The starting design is a 69-residue minibinder with a sheet of four strands, and it has no reliably predicted position on its target, an Immunity protein 35 domain-containing protein from Nocardia. All structures and binding effects described here are computed, not measured.

Target sequence: MDIHAYPTDARTPVDREEAIRIAAEHLPGEIPETDRHIVEFADGFTVFDVRPLHAPSDRPIPVGGSVHVIDKETGAVSFWPTYPSDLIAAQYALMRESGRLIVEANWPDPD

Starting binder: SNLRPEVRKKDFPLETGRGRFKVILWLYPEEGKRKAHALIRDDRTGSIREIDATGLSEEEFQKVLRIVQ

Folding the sequences together gives this model.
Amino acid sequence: MDIHAYPTDARTPVDREEAIRIAAEHLPGEIPETDRHIVEFADGFTVFDVRPLHAPSDRPIPVGGSVHVIDKETGAVSFWPTYPSDLIAAQYALMRESGRLIVEANWPDPD
Amino acid sequence: SNLRPEVRKKDFPLETGRGRFKVILWLYPEEGKRKAHALIRDDRTGSIREIDATGLSEEEFQKVLRIVQ
């Protein structure tokens, strides 16, 4: 399965300060009561928004969600399952090495 | 190939003497081993930490959480 990445106006190579800016400008706006967790790895930065749990515990455990990766060399943003950041880092390197990380010219249109 | 390992995710609240936390726990295979990884958010401050929970019993995990503050 290929991973698609979408362009930003990042200054490259992306450092942590630039990753924070890109996340604020190109990712969905901060969801109320969440905290943004950004972790650097060799090829980029993972961006993960963490929501507080509500008091009732009888709800199903949520599945799915998204983590974004900002690539250091391209500044492009890709979308990942809600995996821990070290697992994403390993998978990202593998996708890049195998030519399965596809940088698009444009963001997809919303449906 | 192993590009998409089976990853199970669970999240739950944790009340401790040091506060209330949201815990996200991932369980997944890696190189023939079972791995566990936790992300812990303090509900009051929004502080986030990650820990390796591989091989920890539930009691050991809770002890680690008590010292994460």

## Mutant 1: Arg41Ile

As a result of Arg41Ile, predicted affinity decreases. The mutation replaces a long, positive side chain on the binder's third strand with a branched hydrophobic one. Neither version settles convincingly on the target, so contacts cannot explain the difference. The starting design remains the current lead.

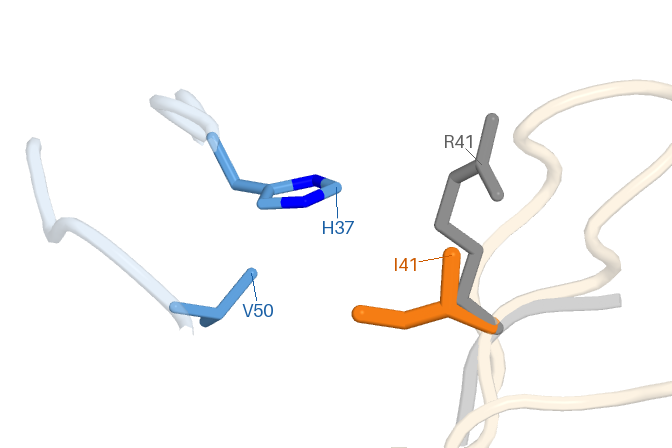
Arg41Ile, with the old binder superposed on the new pose, the old side chain in gray, the new one in orange and target His37 and Val50 in blue. The close-ups each come from a single predicted structure, whose polar contacts are dashed; only those that persist from model to model count as bonds in the text.

## Mutant 2: Leu3His + Ile24Gln

By the model's reckoning, Leu3His + Ile24Gln is a weaker binder than the current lead. Both mutations make a hydrophobic position more polar, one in the binder's opening loop and one on its second strand. The placement is still uncertain, and their effects cannot be separated.

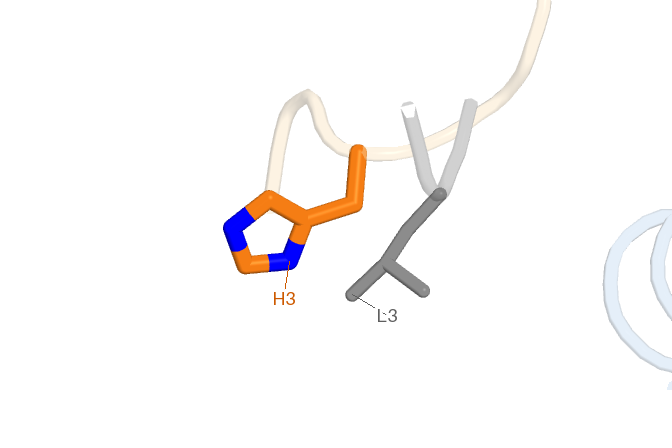
Leu3His, with the old binder superposed on the new pose and no target residue near enough to draw.

## Mutant 3: Lys9Ala

Versus the current lead, Lys9Ala is predicted to be the stronger binder, and it is carried forward. The binder now takes a defined position, although Ala9, on its first strand, makes no consistent contact with the target. The benefit may come from removing lysine's bulk or charge.

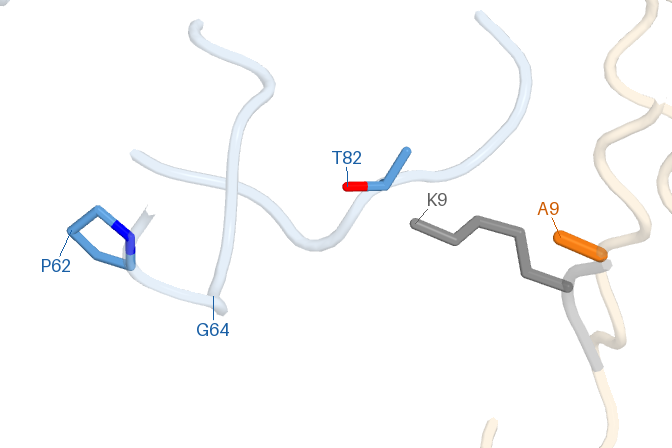
Lys9Ala, shown with target Pro62, Gly64 and Thr82.

## Mutant 4: Arg41Met

With Arg41Met, predicted affinity falls sharply. In the current lead, binder Arg41 forms a salt bridge with target Asp35 and rests against target Val50. The mutant can no longer be placed reliably. Methionine keeps a long, flexible side chain but cannot pair with a carboxylate, which suggests that arginine's charged tip matters. The earlier isoleucine result fits that reading.

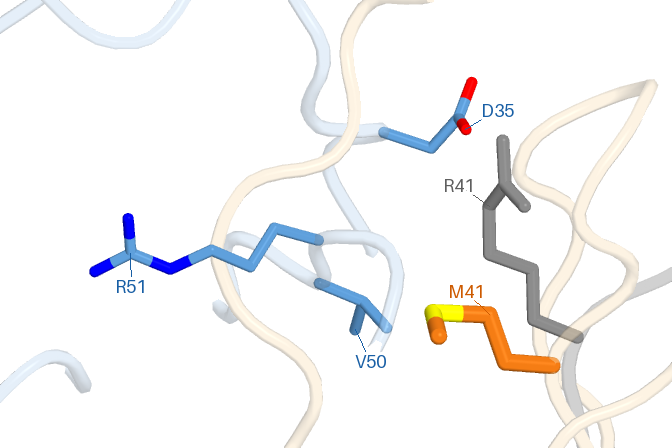
Arg41Met superposed on the earlier pose, with target Asp35, Val50 and Arg51.

## Mutant 5: Lys22Asp

The model rates Lys22Asp a weaker binder than the current lead. Lys22, on the binder's second strand, hydrogen-bonds to the backbone of target Arg51 and lies against target Leu53. With aspartate, the binding position becomes uncertain. A carboxylate may be a poor neighbor for this loop's backbone carbonyls and hydrophobic side chains.

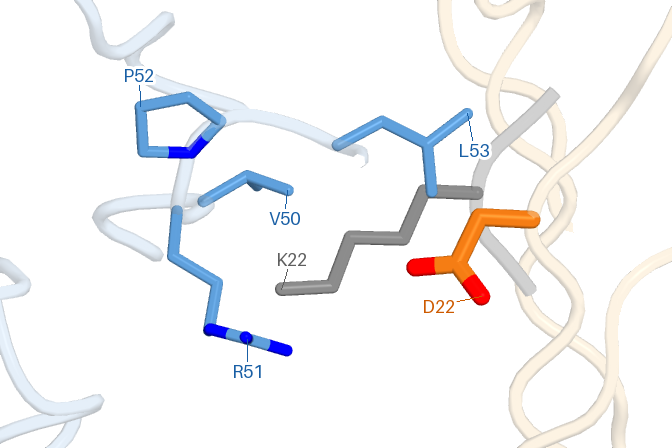
Lys22Asp, shown with target Val50, Arg51, Pro52 and Leu53.

## Mutant 6: Lys22Ser

Against the current lead, Lys22Ser is expected to bind far more strongly, and it joins Lys9Ala. Lysine's hydrogen bond to the backbone of target Arg51 gives way to one with the backbone of Leu53, and the serine nestles against target Pro52 and Leu53. Elsewhere, binder Glu50 gains a hydrogen bond to the backbone of target Ser85. Since aspartate is also short, the likely advantage is being both small and uncharged while still able to hydrogen-bond.

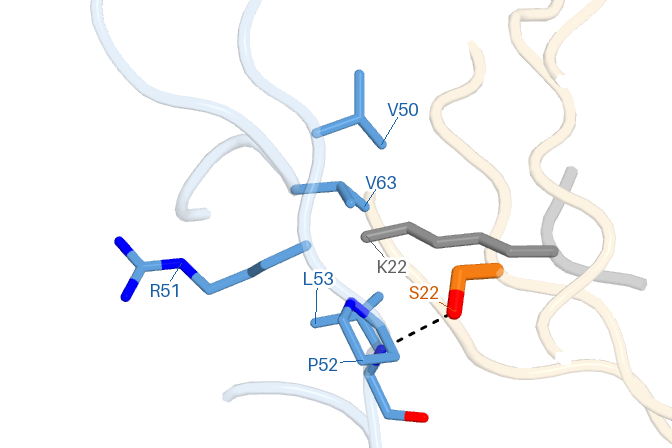
Lys22Ser, shown with target Val50, Arg51, Pro52, Leu53 and Val63.

## Mutant 7: Ile24Arg

As a result of Ile24Arg, computed affinity drops steeply. Binder Ile24 sits against target Phe48 and Val63, whereas arginine contacts target Thr82 instead. The new hydrogen bond from binder Glu50 to target Ser85 also disappears. This hydrophobic patch probably accommodates a compact nonpolar residue much better than a long, charged one.

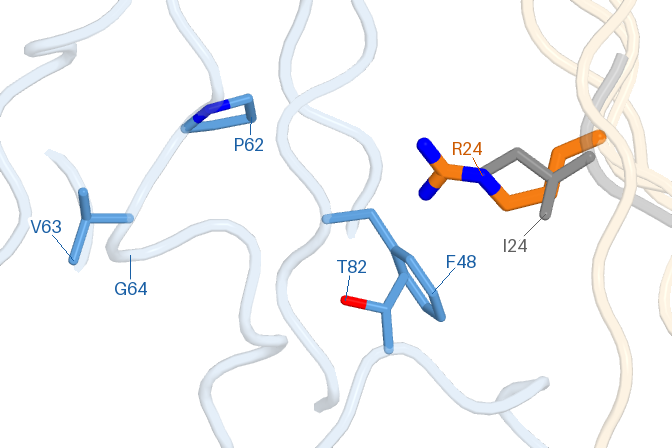
Ile24Arg, shown with target Phe48, Pro62, Val63, Gly64 and Thr82.

## Mutant 8: Arg4Ile + Tyr28Lys

In the model, Arg4Ile + Tyr28Lys is a much weaker binder than the current lead. Arg4, in the binder's opening loop, hydrogen-bonds through its backbone to target Tyr83 and touches Gln91. Tyr28, on the binder's second strand, leans on target Leu87. The double mutant has no dependable placement, and either mutation, or both, could be responsible.

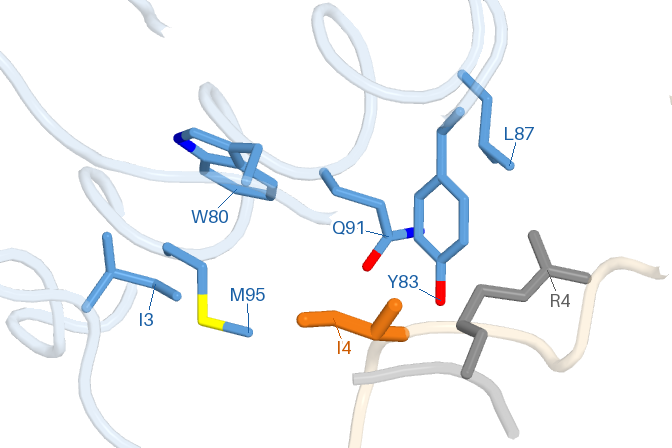
Arg4Ile, shown with target Ile3, Trp80, Tyr83, Leu87, Gln91 and Met95.

## Mutant 9: Leu3Met

Versus the current lead, Leu3Met is predicted to be the weaker binder. Binder Leu3 contacts target Ile3 and Trp80, but methionine finds no lasting partner, and neighboring Arg4 loses its backbone hydrogen bond to target Tyr83. Both side chains are hydrophobic, so leucine's branched shape may help seat the loop.

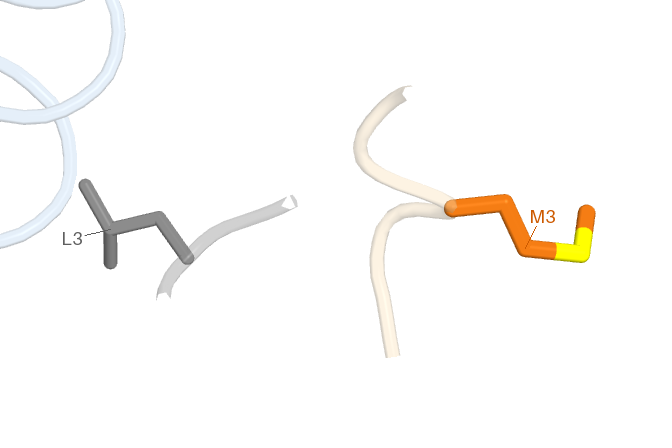
Leu3Met, with the old binder superposed on the new pose and no target residue within drawing range.

## Mutant 10: Val7Glu

Val7Glu causes a large decrease in predicted affinity. Val7, also in the binder's opening loop, rests on target Tyr83, and with glutamate the binder loses its defined position. Holding a carboxylate against an aromatic ring would mean shedding water with little compensation, a plausible reason for the loss.

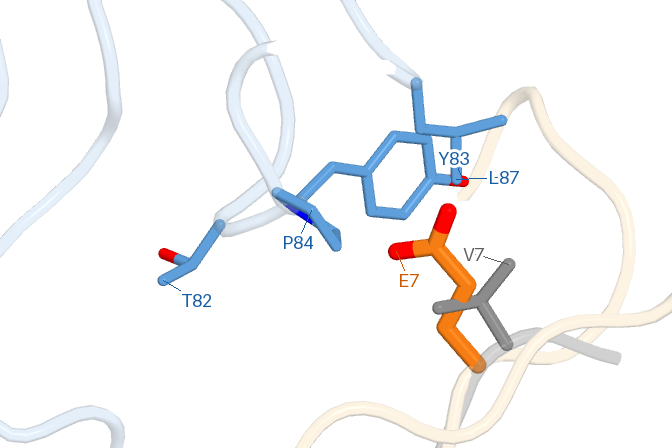
Val7Glu superposed on the earlier pose, with target Thr82, Tyr83, Pro84 and Leu87.

## Mutant 11: Glu30Leu

By the model's reckoning, Glu30Leu is a stronger binder than the current lead, and it is kept. Glu30, on the binder's second strand, only grazes target Leu87, while leucine fits against both Asp86 and Leu87 in the target helix. The mutation probably helps by adding hydrophobic contact and removing a negative charge near Asp86.

Other contacts shift too. Binder Tyr28 now touches and hydrogen-bonds to target Asp86, and binder Pro5 meets target Leu87. Meanwhile, binder Leu3 leaves target Ile3 and Trp80, and binder Arg4 loses its bond to target Tyr83. Leu3Met loses those same contacts, so their loss alone does not decide an outcome.

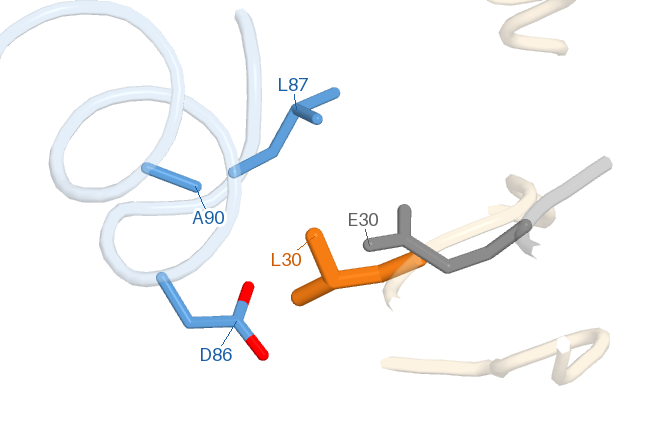
Glu30Leu, shown with target Asp86, Leu87 and Ala90.

## Mutant 12: Asp11Ala

Compared with the current lead, Asp11Ala is expected to bind about equally well, and it is not retained. Asp11, on the binder's first strand, touches target Val63. Alanine instead contacts target Leu53 and forms a backbone-to-backbone hydrogen bond with Ser57. Binder Phe12 reaches target Pro56 and binder Pro13 reaches Ala55 and Pro56, while binder Arg20 parts from target His54. New contacts need not add up to a predicted gain.

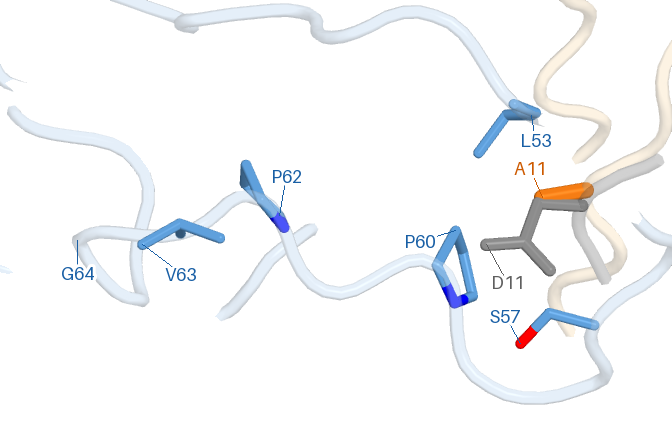
Asp11Ala, shown with target Leu53, Ser57, Pro60, Pro62, Val63 and Gly64.

## Mutant 13: Asp11Leu + His37Ser

As a result of Asp11Leu + His37Ser, predicted affinity increases, and both mutations are carried forward. Like alanine, binder Leu11 trades target Val63 for Leu53 and the backbone bond to Ser57. On the binder's third strand, His37 lies against target Pro84, whereas serine only brushes Pro84 and Asp86. Binder Pro13 gains contact with target Ala55 and Pro56, and binder Ser22 with Pro52. Binder Arg20 and Trp26 lose touch with target His54 and Phe48, respectively.

Leucine may cover target Leu53 better than alanine does, but the gain could also come from His37Ser, since neither mutation is tested alone.

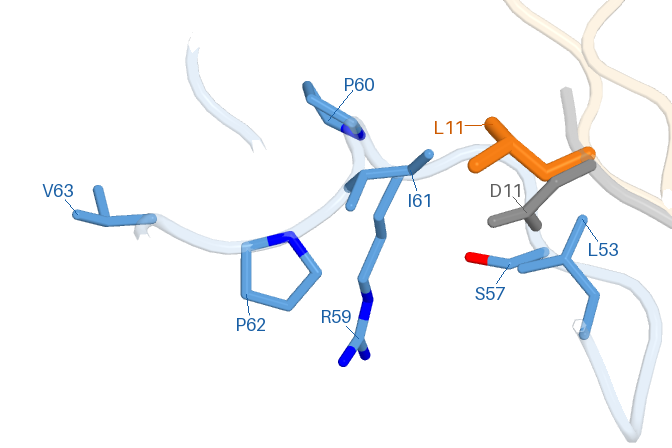
Asp11Leu, shown with target Leu53, Ser57, Arg59, Pro60, Ile61, Pro62 and Val63.

## Mutant 14: Tyr28Asn

The model makes Tyr28Asn a far weaker binder than the current lead. Binder Tyr28 spans target Pro84, Asp86 and Leu87 and hydrogen-bonds to Asp86; asparagine holds none of these contacts. Binder Leu3, Pro5 and Leu30 also separate from target Leu94, Leu87 and Asp86, respectively. Added contacts from binder Trp26 to target Phe48 and binder Glu50 to target His37 do not compensate. The ring's reach and breadth seem to anchor this side of the interface.

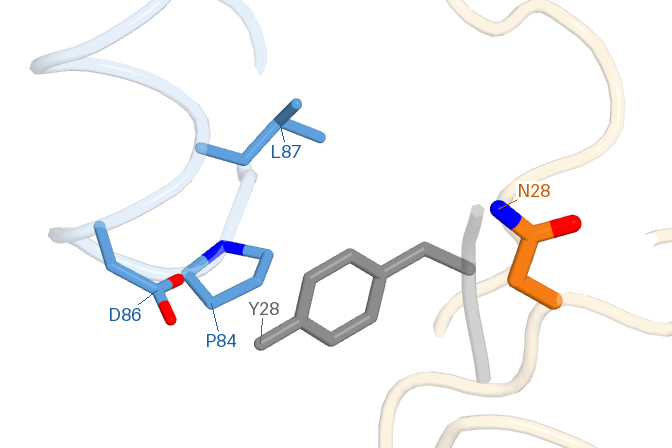
Tyr28Asn, shown with target Pro84, Asp86 and Leu87.

## Mutant 15: Ile48Gln

Versus the current lead, Ile48Gln is predicted to be much the weaker binder. Ile48, on the binder's fourth strand, lies across Asp35, His37 and Val50 on the target's strands. The mutant has no trustworthy placement. Although the patch includes polar residues, it appears to suit a branched hydrocarbon better than a flexible amide.

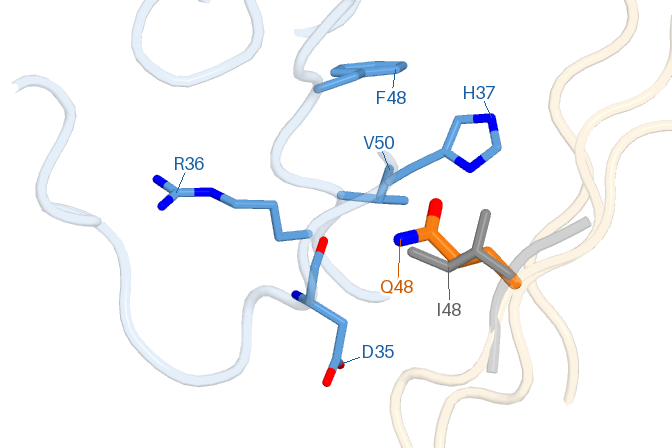
Ile48Gln superposed on the earlier pose, with target Asp35, Arg36, His37, Phe48 and Val50.

## Mutant 16: Ala9Ser + Asp52Thr

With Ala9Ser + Asp52Thr, computed affinity decreases greatly. Binder position 9 has no persistent target contact before or after, and position 52, on the fourth strand, goes from none to a glancing touch of target Asp86. The losses lie elsewhere: binder Leu11's backbone bond to target Ser57, and the packing of binder Ile24 on target Phe48 and binder Tyr28 on Asp86. The effect may be indirect, but local contacts do not explain it or single out either mutation.

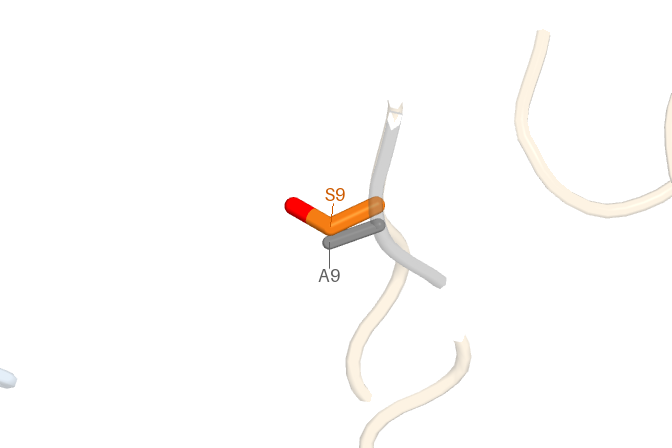
Ala9Ser, with no target residue close enough to show.

## Mutant 17: Ser22Glu

By the model's reckoning, Ser22Glu is a weaker binder than the current lead. Glutamate still touches target Leu53 but loses serine's hydrogen bond to its backbone and the contact with Pro52. Binder Leu11 loses its bond to target Ser57 and binder Pro13 leaves Ala55, although binder Trp26 regains target Phe48. As with lysine and aspartate, a larger, charged residue seems to fit this loop less well.

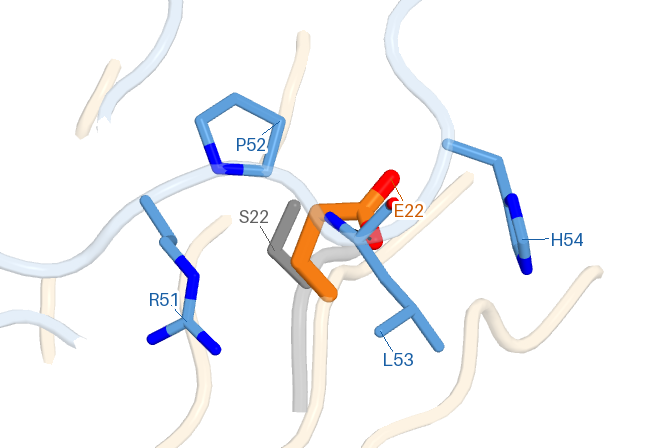
Ser22Glu, shown with target Arg51, Pro52, Leu53 and His54.

## The final design and the target's preferences

The best design of the series carries Lys9Ala + Asp11Leu + Lys22Ser + Glu30Leu + His37Ser. It is predicted to bind far better than the start, and its interface is modelled with confidence.

Final binder: SNLRPEVRAKLFPLETGRGRFSVILWLYPLEGKRKASALIRDDRTGSIREIDATGLSEEEFQKVLRIVQ

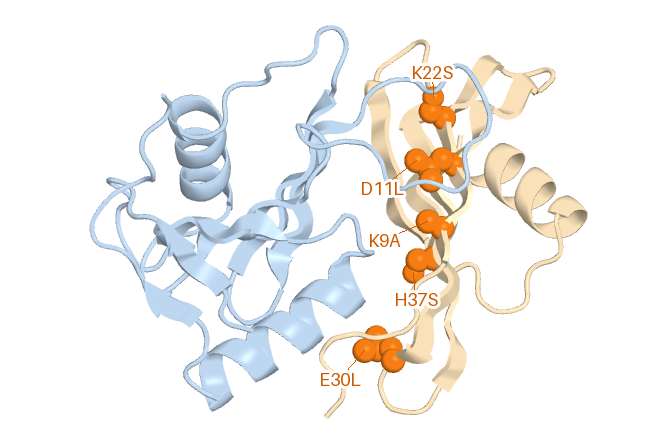
The final complex, with the target in pale blue, the binder in pale orange and side chains that differ from the start as orange spheres.

Against the target's strands, the predictions favor hydrophobic side chains with polar partners alongside. Binder Ile24, Leu39 and Ile48 together cover target His37, Phe48 and Val50. Binder Arg41 supplies a positive charge for target Asp35, and binder Glu50 hydrogen-bonds to target His37 and Ser85.

At the target loop around Leu53, they favor a small, neutral hydrogen-bonding residue at binder position 22, accompanied by nonpolar Leu11, Phe12 and Pro13. From target Thr82 into the following helix, they favor tyrosine at binder position 28, leucine at 3 and 30, and valine at 7. Binder Trp26 and Lys35 also engage this region, though no mutant tests them. At binder position 9, alanine is preferred to lysine despite making no regular contact.

The predictions argue against charge at binder positions 7, 22 and 24, an acid at 30, a polar amide in place of Tyr28 or Ile48, and a hydrophobic replacement for Arg41.